Engineer: The target is ribosome maturation factor RimM from Sorangium cellulosum.

Target sequence: MERRYVPVADVARPHGVQGELRLRLYNEASDLLLTRPPIRLRLPDGSARDAKIVATRPVDKALLVRIAGIDDRDAAEALRGATVCVPRDAFAPLSEGEFYACDVEGARVMTPDGDLLGHVRSLQSYPTCDVLVVERQGADSIEVPLTESFVSSVDAERQVVQLATLEGLV

Starting minibinder: SKSPLEELRELREEVGKISEEELKRRLAEIIKRVLREKKNLSKMARMLYRVILRFLEKMDEGEIESRIDDLIEVAKEHEEKEAAAQ

Computed backbone of the complex, before any changes:
């Protein structure tokens, strides 16, 4: 079974002349890359390589990293536009009832009657609640508030989101 | 009273000269003090201190050395930022 890799940042550009890379984090509140997990770099040409973070340096609104073997600006420039991916099994365990957004993207969304409504396209966070954006075949996407009123369960392992009701959603 | 940068630099010089357990103890004390006393750390710098503290017991000496180097850079930038704000 292939190890699942989750994209968490882009390499925006080289920083300086000693091989630092400026990363654009998809979630600036995440400490994941600060734990120095194993990473995979997916380059714009479609190739990928495993890499090791050897230094982290937080700066305003960005994270600078050093990668083993990337020691000058030319080497860093070759990584511009790469996607930084982390193995899913390197993510911190969650409390019961919690899930990562990456775990429910693509999940089947089931109506109360057991019919397939669509698939989760994304999870969007708002101050009052999170919202699932559900892509439907042959229809406009809908937004489902991630609350007990609308969602009875989320099973990220089985890739199923069970709706409690369709009222107000369609 | 020593600044976090001075303490981290002094600890950095002790790598290889004191036990791994003593390195962990001293680094944990520095980190805890910084988290308690420094109110103007950026969110990501504060997260780095917390991450290092959380995983410190599992680190070997080489990892501890590398993490002290990360924190020295953070402490340098923090002190420069404080000086510019005065």
């Amino acid at each position: 079974m292939e190890r699942r890799y989750v994209p968490v940042a882009d390499v925006a550009r080289p920083h300086g002349v000693q091989g630092e890379l400026r990363l654009r984090l998809y979630n600036e509140a995440s400490d994941l890359l600060l734990t120095r997990p194993p990473i995979r770099l997916r380059l714009p040409d479609g190739s990928a390589r495993d890499a090791k973070i050897v230094a982290t340096r937080p700066v305003d609104k960005a994270l600078l990293v050093r990668i083993a073997g990337i020691d000058d600006r030319d080497a860093a420039e070759a990584l511009r536009g790469a996607t930084v991916c982390v193995p899913r099994d390197a993510f911190a365990p969650l409390s019961e009832g919690e899930f990562y957004a990456c775990d429910v993207e693509g999940a089947r969304v089931m109506t109360p009657d057991g019919d397939l409504l669509g698939h989760v396209r994304s999870l969007q966070s708002y101050p009052t609640c999170d919202v699932l954006v559900v892509e439907r075949q042959g229809a406009d996407s809908i937004e489902v508030p991630l609350t007990e009123s609308f969602v009875s369960s989320v099973d990220a392992e089985r890739q199923v989101v069970q709706l409690a009701t369709l009222e107000g959603l369609v | 009273s020593k600044s976090p940068l001075e303490e981290l630099r002094e600890l950095r010089e002790e790598v290889g000269k004191i036990s791994e357990e003593e390195l962990k103890r001293r680094l944990a004390e520095i980190i805890k003090r910084v988290l308690r006393e420094k109110k103007n750390l950026s969110k990501m710098a504060r997260m780095l201190y917390r991450v290092i503290l959380r995983f410190l017991e599992k680190m070997d000496e080489g990892e501890i050395e590398s993490r002290i180097d990360d924190l020295i850079e953070v402490a340098k930038e923090h002190e420069e930022k404080e000086a510019a704000a005065q």

Analyst: All structures and binding effects discussed here are computed predictions, not laboratory measurements.

Engineer: How would you categorise A45->D + R67->L in the binder: affinity-enhancing, affinity-reducing or affinity-neutral?

Analyst: Strongly affinity-reducing, by prediction. Binder A45 only grazes target P58, while binder R67 lies against target R36 and hydrogen-bonds to the backbone of target L34. The mutant has no reliable bound model. Leucine cannot make that bond, and aspartate puts a charge beside a nonpolar ring, so either could hurt. The starting design remains the template, the one we build on.

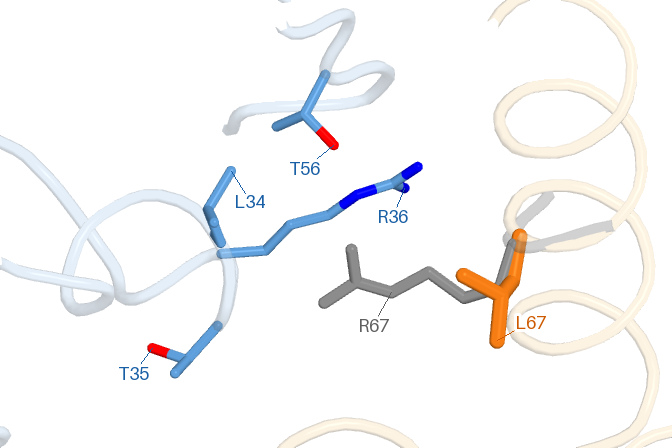
R67->L overlaid on the template's pose, with the old side chain gray, the new one orange, and target L34, T35, R36 and T56 blue. Throughout, dashed lines are the polar contacts of just the one model drawn; the text follows the consensus of the predictions, so the two can differ.

Engineer: Would the binder bind better or worse after L48->Y + V51->F?

Analyst: Much worse, the prediction says, so the template stays. Both rings keep their positions' contacts, and Y48 adds a hydrogen bond to the backbone of target T56. However, binder S66 loses its bond to the backbone of target V54, binder R67 stops packing against target R36, and binder M44 trades target L63 for A62. The added bulk may disturb the surrounding fit.

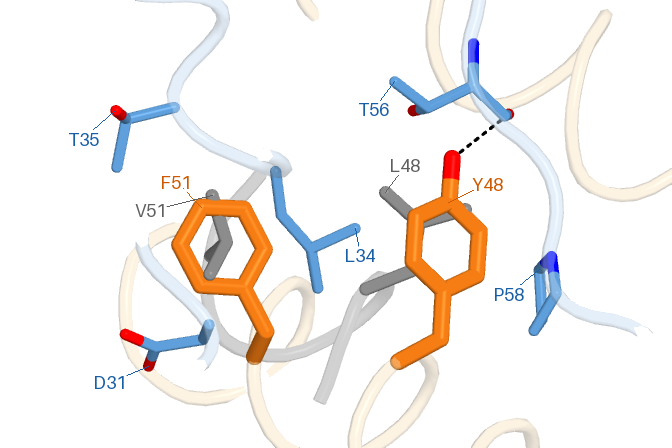
L48->Y + V51->F with target D31, L34, T35, T56 and P58.

Engineer: Is binding enhanced by D70->N?

Analyst: No, it is predicted to be greatly diminished. Asparagine keeps the hydrogen bonds to the side chain and backbone of target T56, but loses the salt bridge to target R36 and the packing against target A55 and T56. Binder V74 also leaves target P58. Since the size hardly changes, the negative charge probably matters. The template keeps D70.

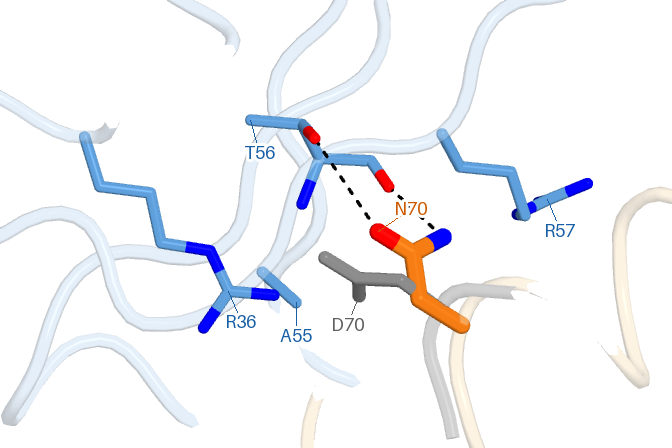
D70->N with target R36, A55, T56 and R57.

Engineer: Suppose L48->F + R67->Q were present. Would this become a poorer binder?

Analyst: Yes, a far poorer one is expected, and neither mutation is kept. Binder L48 normally sits against target L34 and P58, and binder R67 bonds to the backbone of that same L34. Phenylalanine might crowd the site, or glutamine might fall short of the backbone, but the mutant's placement is too uncertain to tell.

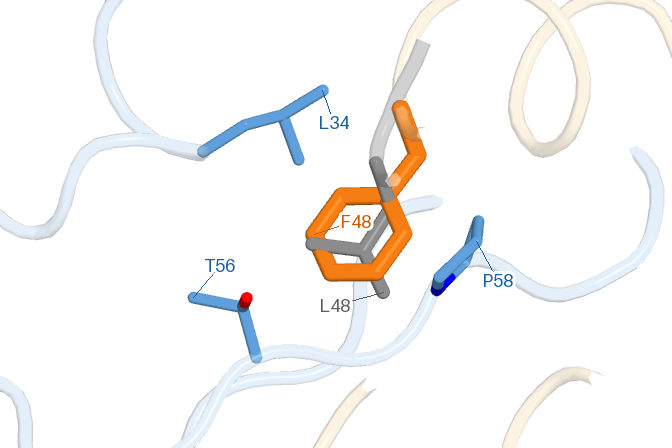
L48->F with target L34, T56 and P58.

Engineer: Up, down or flat: how does A45->V affect binding?

Analyst: Up, in the prediction. Where alanine only brushes target P58, valine rests against it. Its two extra carbons plausibly cover more of the proline ring without introducing a charge. Elsewhere, binder M44 gains contact with target A62, and binder V74 loses target P58. This mutant becomes the template.

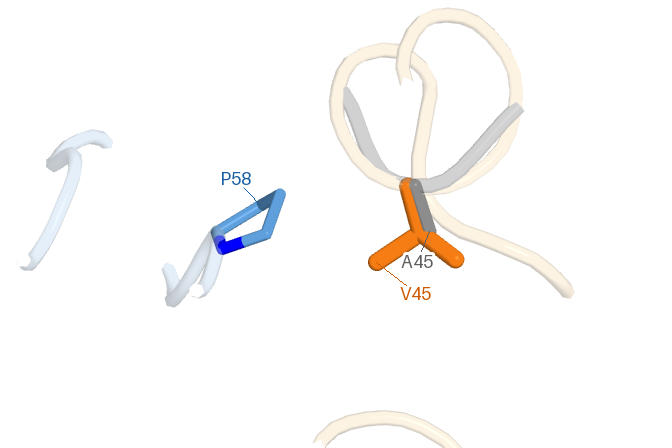
A45->V with target P58.

Engineer: Which category fits M47->R + S66->E: affinity-enhancing, reducing or neutral?

Analyst: Affinity-reducing, by a large computed margin, so the template stands. Binder M47 lies across target A29, S30 and D31, and binder S66 hydrogen-bonds to target R36 and the backbone of target V54. The new charges look complementary to D31 and R36, yet no dependable complex emerges. Nearby opposite charges may be a poor substitute for fitted contacts.

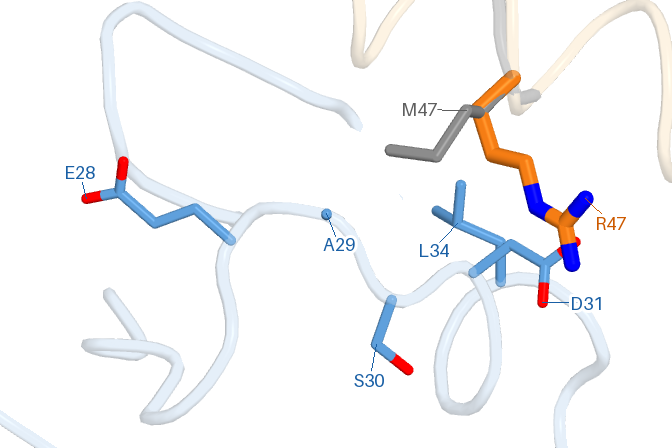
M47->R overlaid on the template's pose, with target E28, A29, S30, D31 and L34.

Engineer: Would binding be better or worse after S66->Y + E77->Q?

Analyst: Far worse, as modelled, and both are dropped. Tyrosine may be too large to reproduce serine's hydrogen bonds to target R36 and V54. Glutamine lacks the charge behind binder E77's salt bridge to target R57. With no trustworthy bound structure, these remain two possible causes.

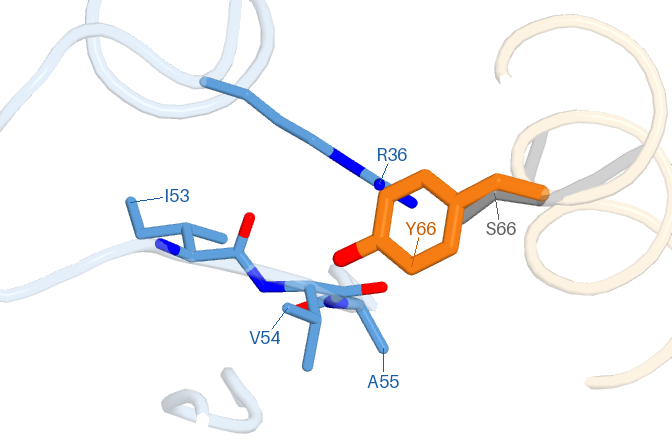
S66->Y overlaid on the template's pose, with target R36, I53, V54 and A55.

Engineer: Does L48->A + R54->Y enhance binding?

Analyst: No, predicted binding is sharply diminished, and the template is unchanged. Alanine offers little of leucine's surface to target L34 and P58, and tyrosine cannot replace binder R54's salt bridge to target D31. The mutant's contacts are uncertain, but it probably gives up both nonpolar packing and a charge pair.

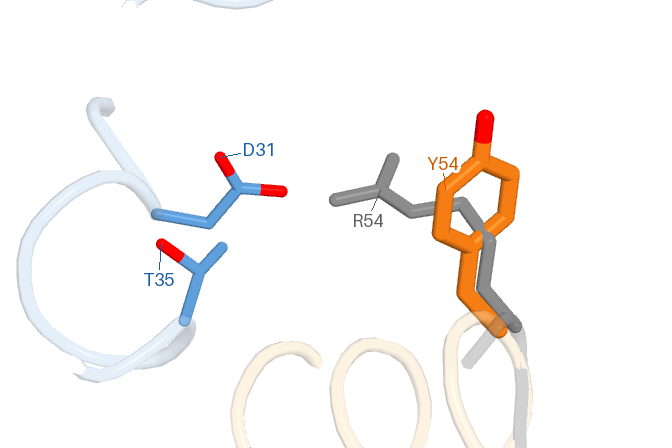
R54->Y overlaid on the template's pose, with target D31 and T35.

Engineer: Suppose the binder carried V45->W + L48->S. Would it be a poorer one?

Analyst: Yes, much poorer by prediction, with no convincing placement on the target. Binder V45 and L48 both touch target P58, and L48 also reaches target L34. Tryptophan may overfill one spot while the small, polar serine leaves the other bare. Valine and leucine stay.

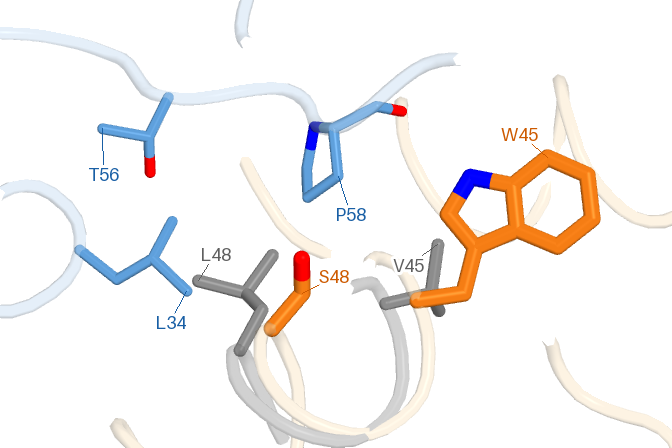
V45->W + L48->S overlaid on the template's pose, with target L34, T56 and P58.

Engineer: Does binding go up, go down or stay flat with F55->L + D70->E?

Analyst: Up, according to the prediction. Binder L55 settles against target T35, which phenylalanine only skims in the template. Glutamate preserves all of aspartate's contacts with the target: the R36 salt bridge, the packing against A55 and T56, and both T56 hydrogen bonds. Binder M44 loses target A62. A closer fit at T35 could explain the gain, though this pair alone cannot separate the effects. Both mutations join the template.

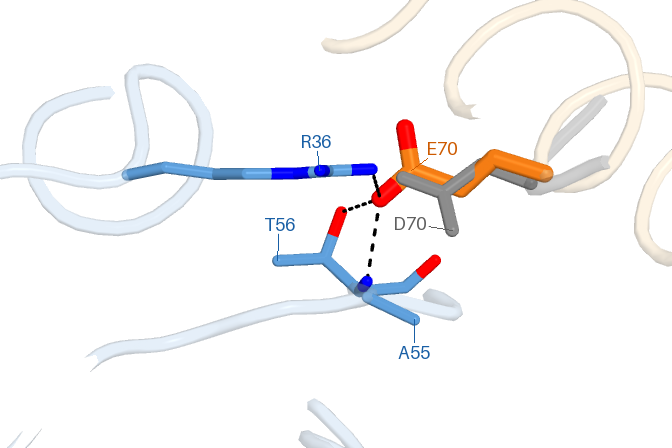
D70->E with target R36, A55 and T56.

Engineer: Would you class L48->E as affinity-enhancing, reducing or neutral?

Analyst: Affinity-reducing, as computed. Glutamate still touches target P58 and adds a hydrogen bond to target T56, but loses target L34. That bond apparently does not repay the lost packing and the cost of placing a charge among nonpolar groups. The template retains L48.

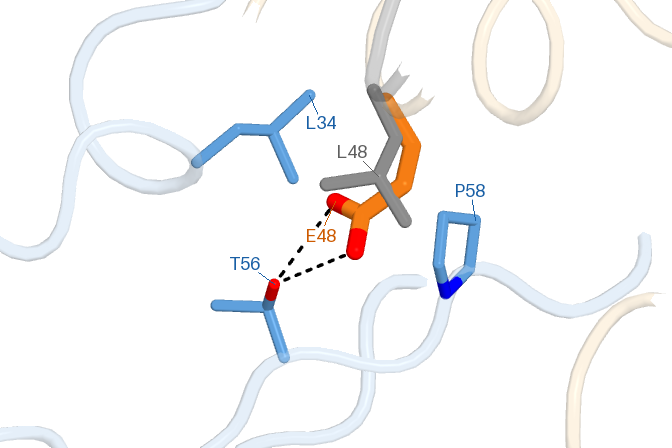
L48->E with target L34, T56 and P58.

Engineer: Would it bind better or worse with V51->F + E70->L?

Analyst: Much worse, in the prediction, so neither is adopted. Binder V51 nestles against target D31, L34 and T35, where a ring may be too bulky. Leucine cannot supply binder E70's salt bridge to target R36 or its hydrogen bonds to target T56. No credible bound arrangement shows which matters more.

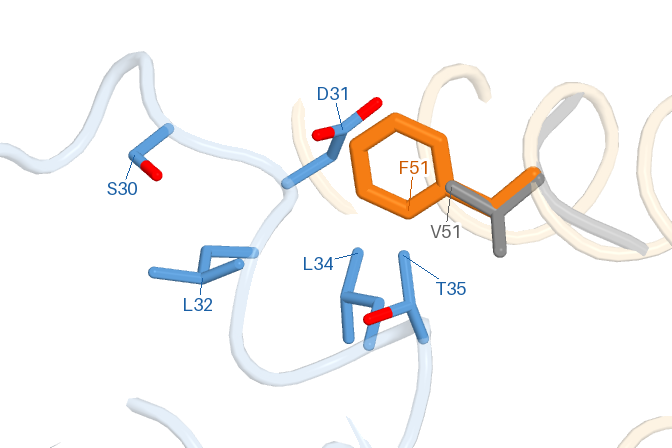
V51->F overlaid on the template's pose, with target S30, D31, L32, L34 and T35.

Engineer: Is binding enhanced by the reversion E70->D?

Analyst: No, it is predicted to be essentially unaltered. Aspartate makes the same contacts with target R36, A55 and T56, and binder E73 picks up target R57. Either acid seems to serve, which points to F55->L as the source of the earlier gain. The template keeps E70.

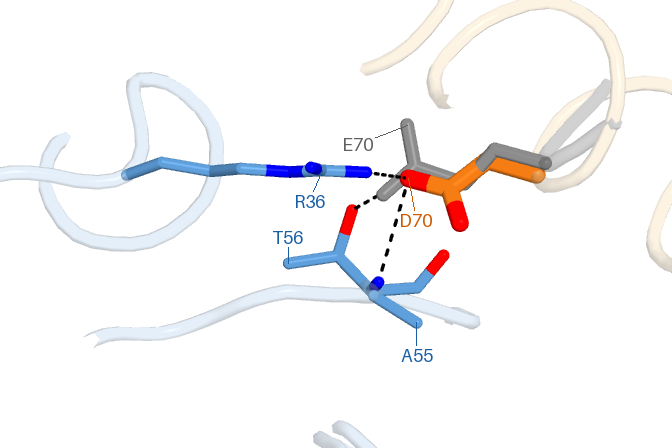
E70->D with target R36, A55 and T56.

Engineer: Suppose E57->G were present. Would the binder be poorer for it?

Analyst: No, it is expected to be about as good as before. Binder position 57, on the third helix, has no lasting contact with the target as either residue. Glycine can destabilise helices, but no clear penalty appears here. The template stays as it is.

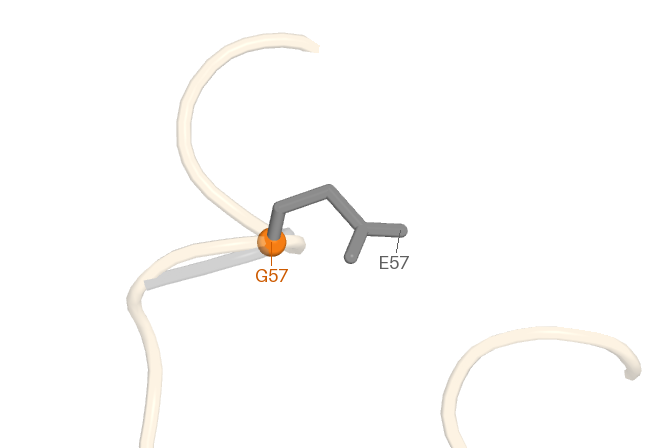
E57->G, with no target residue near enough to draw.

Engineer: Up, down or flat for K43->R?

Analyst: Flat, as modelled. The template's lysine has no consistent partner on the target, whereas arginine reaches target A29 while keeping the positive charge. That extra contact seems to add little, and the mutation is not carried forward.

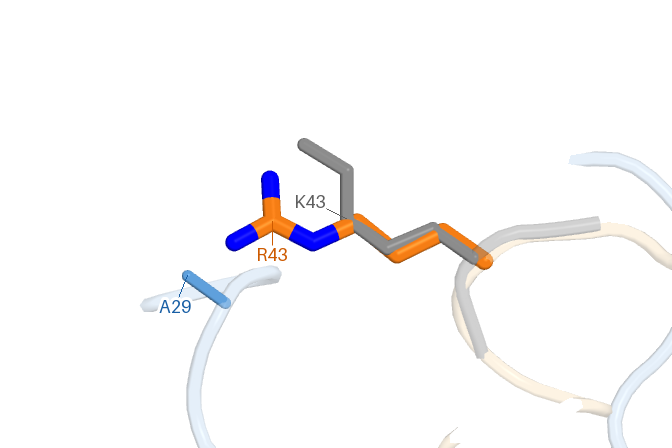
K43->R with target A29.

Engineer: How would you categorise E57->G + I64->V: enhancing, reducing or neutral?

Analyst: Affinity-neutral, by prediction. Neither binder position engages the target steadily before or after mutation, and trimming a carbon from I64 on the fourth helix appears tolerated. The template is unchanged.

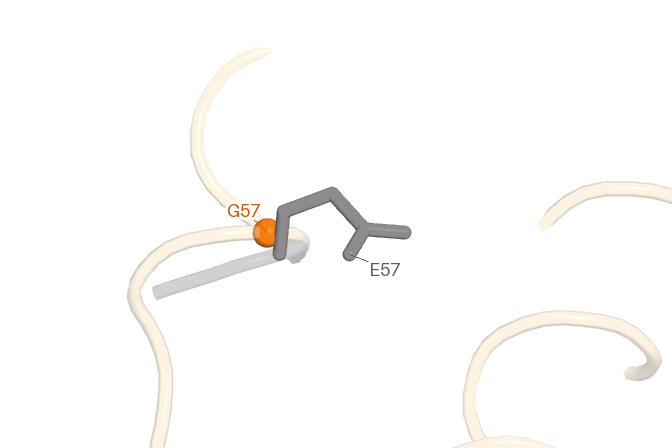
E57->G in the double mutant, with no target residue close enough to show.

Engineer: Which design is best overall?

Analyst: The one carrying A45->V + F55->L + D70->E. It is predicted to bind far better than the starting design, and its interface is modelled with confidence.

Final sequence: SKSPLEELRELREEVGKISEEELKRRLAEIIKRVLREKKNLSKMVRMLYRVILRLLEKMDEGEIESRIDELIEVAKEHEEKEAAAQ

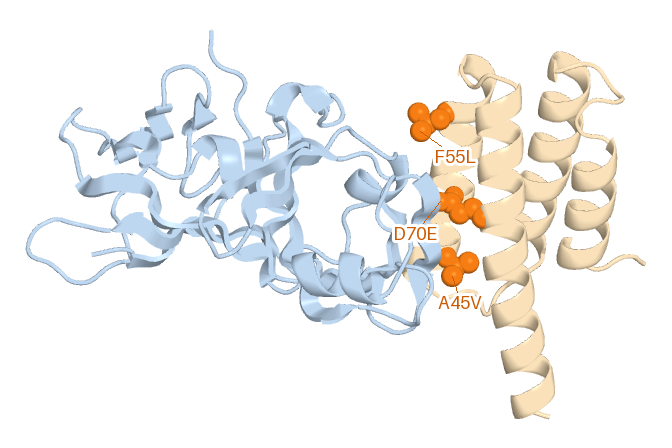
The final complex, with the target pale blue, the binder pale orange and the side chains that differ from the start as orange spheres.

Engineer: What does this target want from a binder?

Analyst: The predictions favor medium-sized nonpolar side chains along the binder's third helix. M44 covers target L25, P58 and L63, V45 meets target P58, and L48 spans target L34 and P58. M47 lies over target A29 through D31, V51 fits against target D31, L34 and T35, and L55 adds to the cover on T35.

They also favor polar partners, mostly on the fourth helix. The clearest case is an acid of either length at binder position 70, engaging target R36 and T56. Binder S66 hydrogen-bonds to target R36, and binder R67 to the backbone of target L34. Binder R54 and E77 form salt bridges with target D31 and R57, respectively. Those four binder residues are mutated only in pairs, so their individual worth is uncertain.

The predictions argue against neutralising binder position 70 or putting an acid at 48. Aromatic rings at 45, 48 or 51 and very small residues at 48 also look unfavorable, though that evidence comes only from double mutants.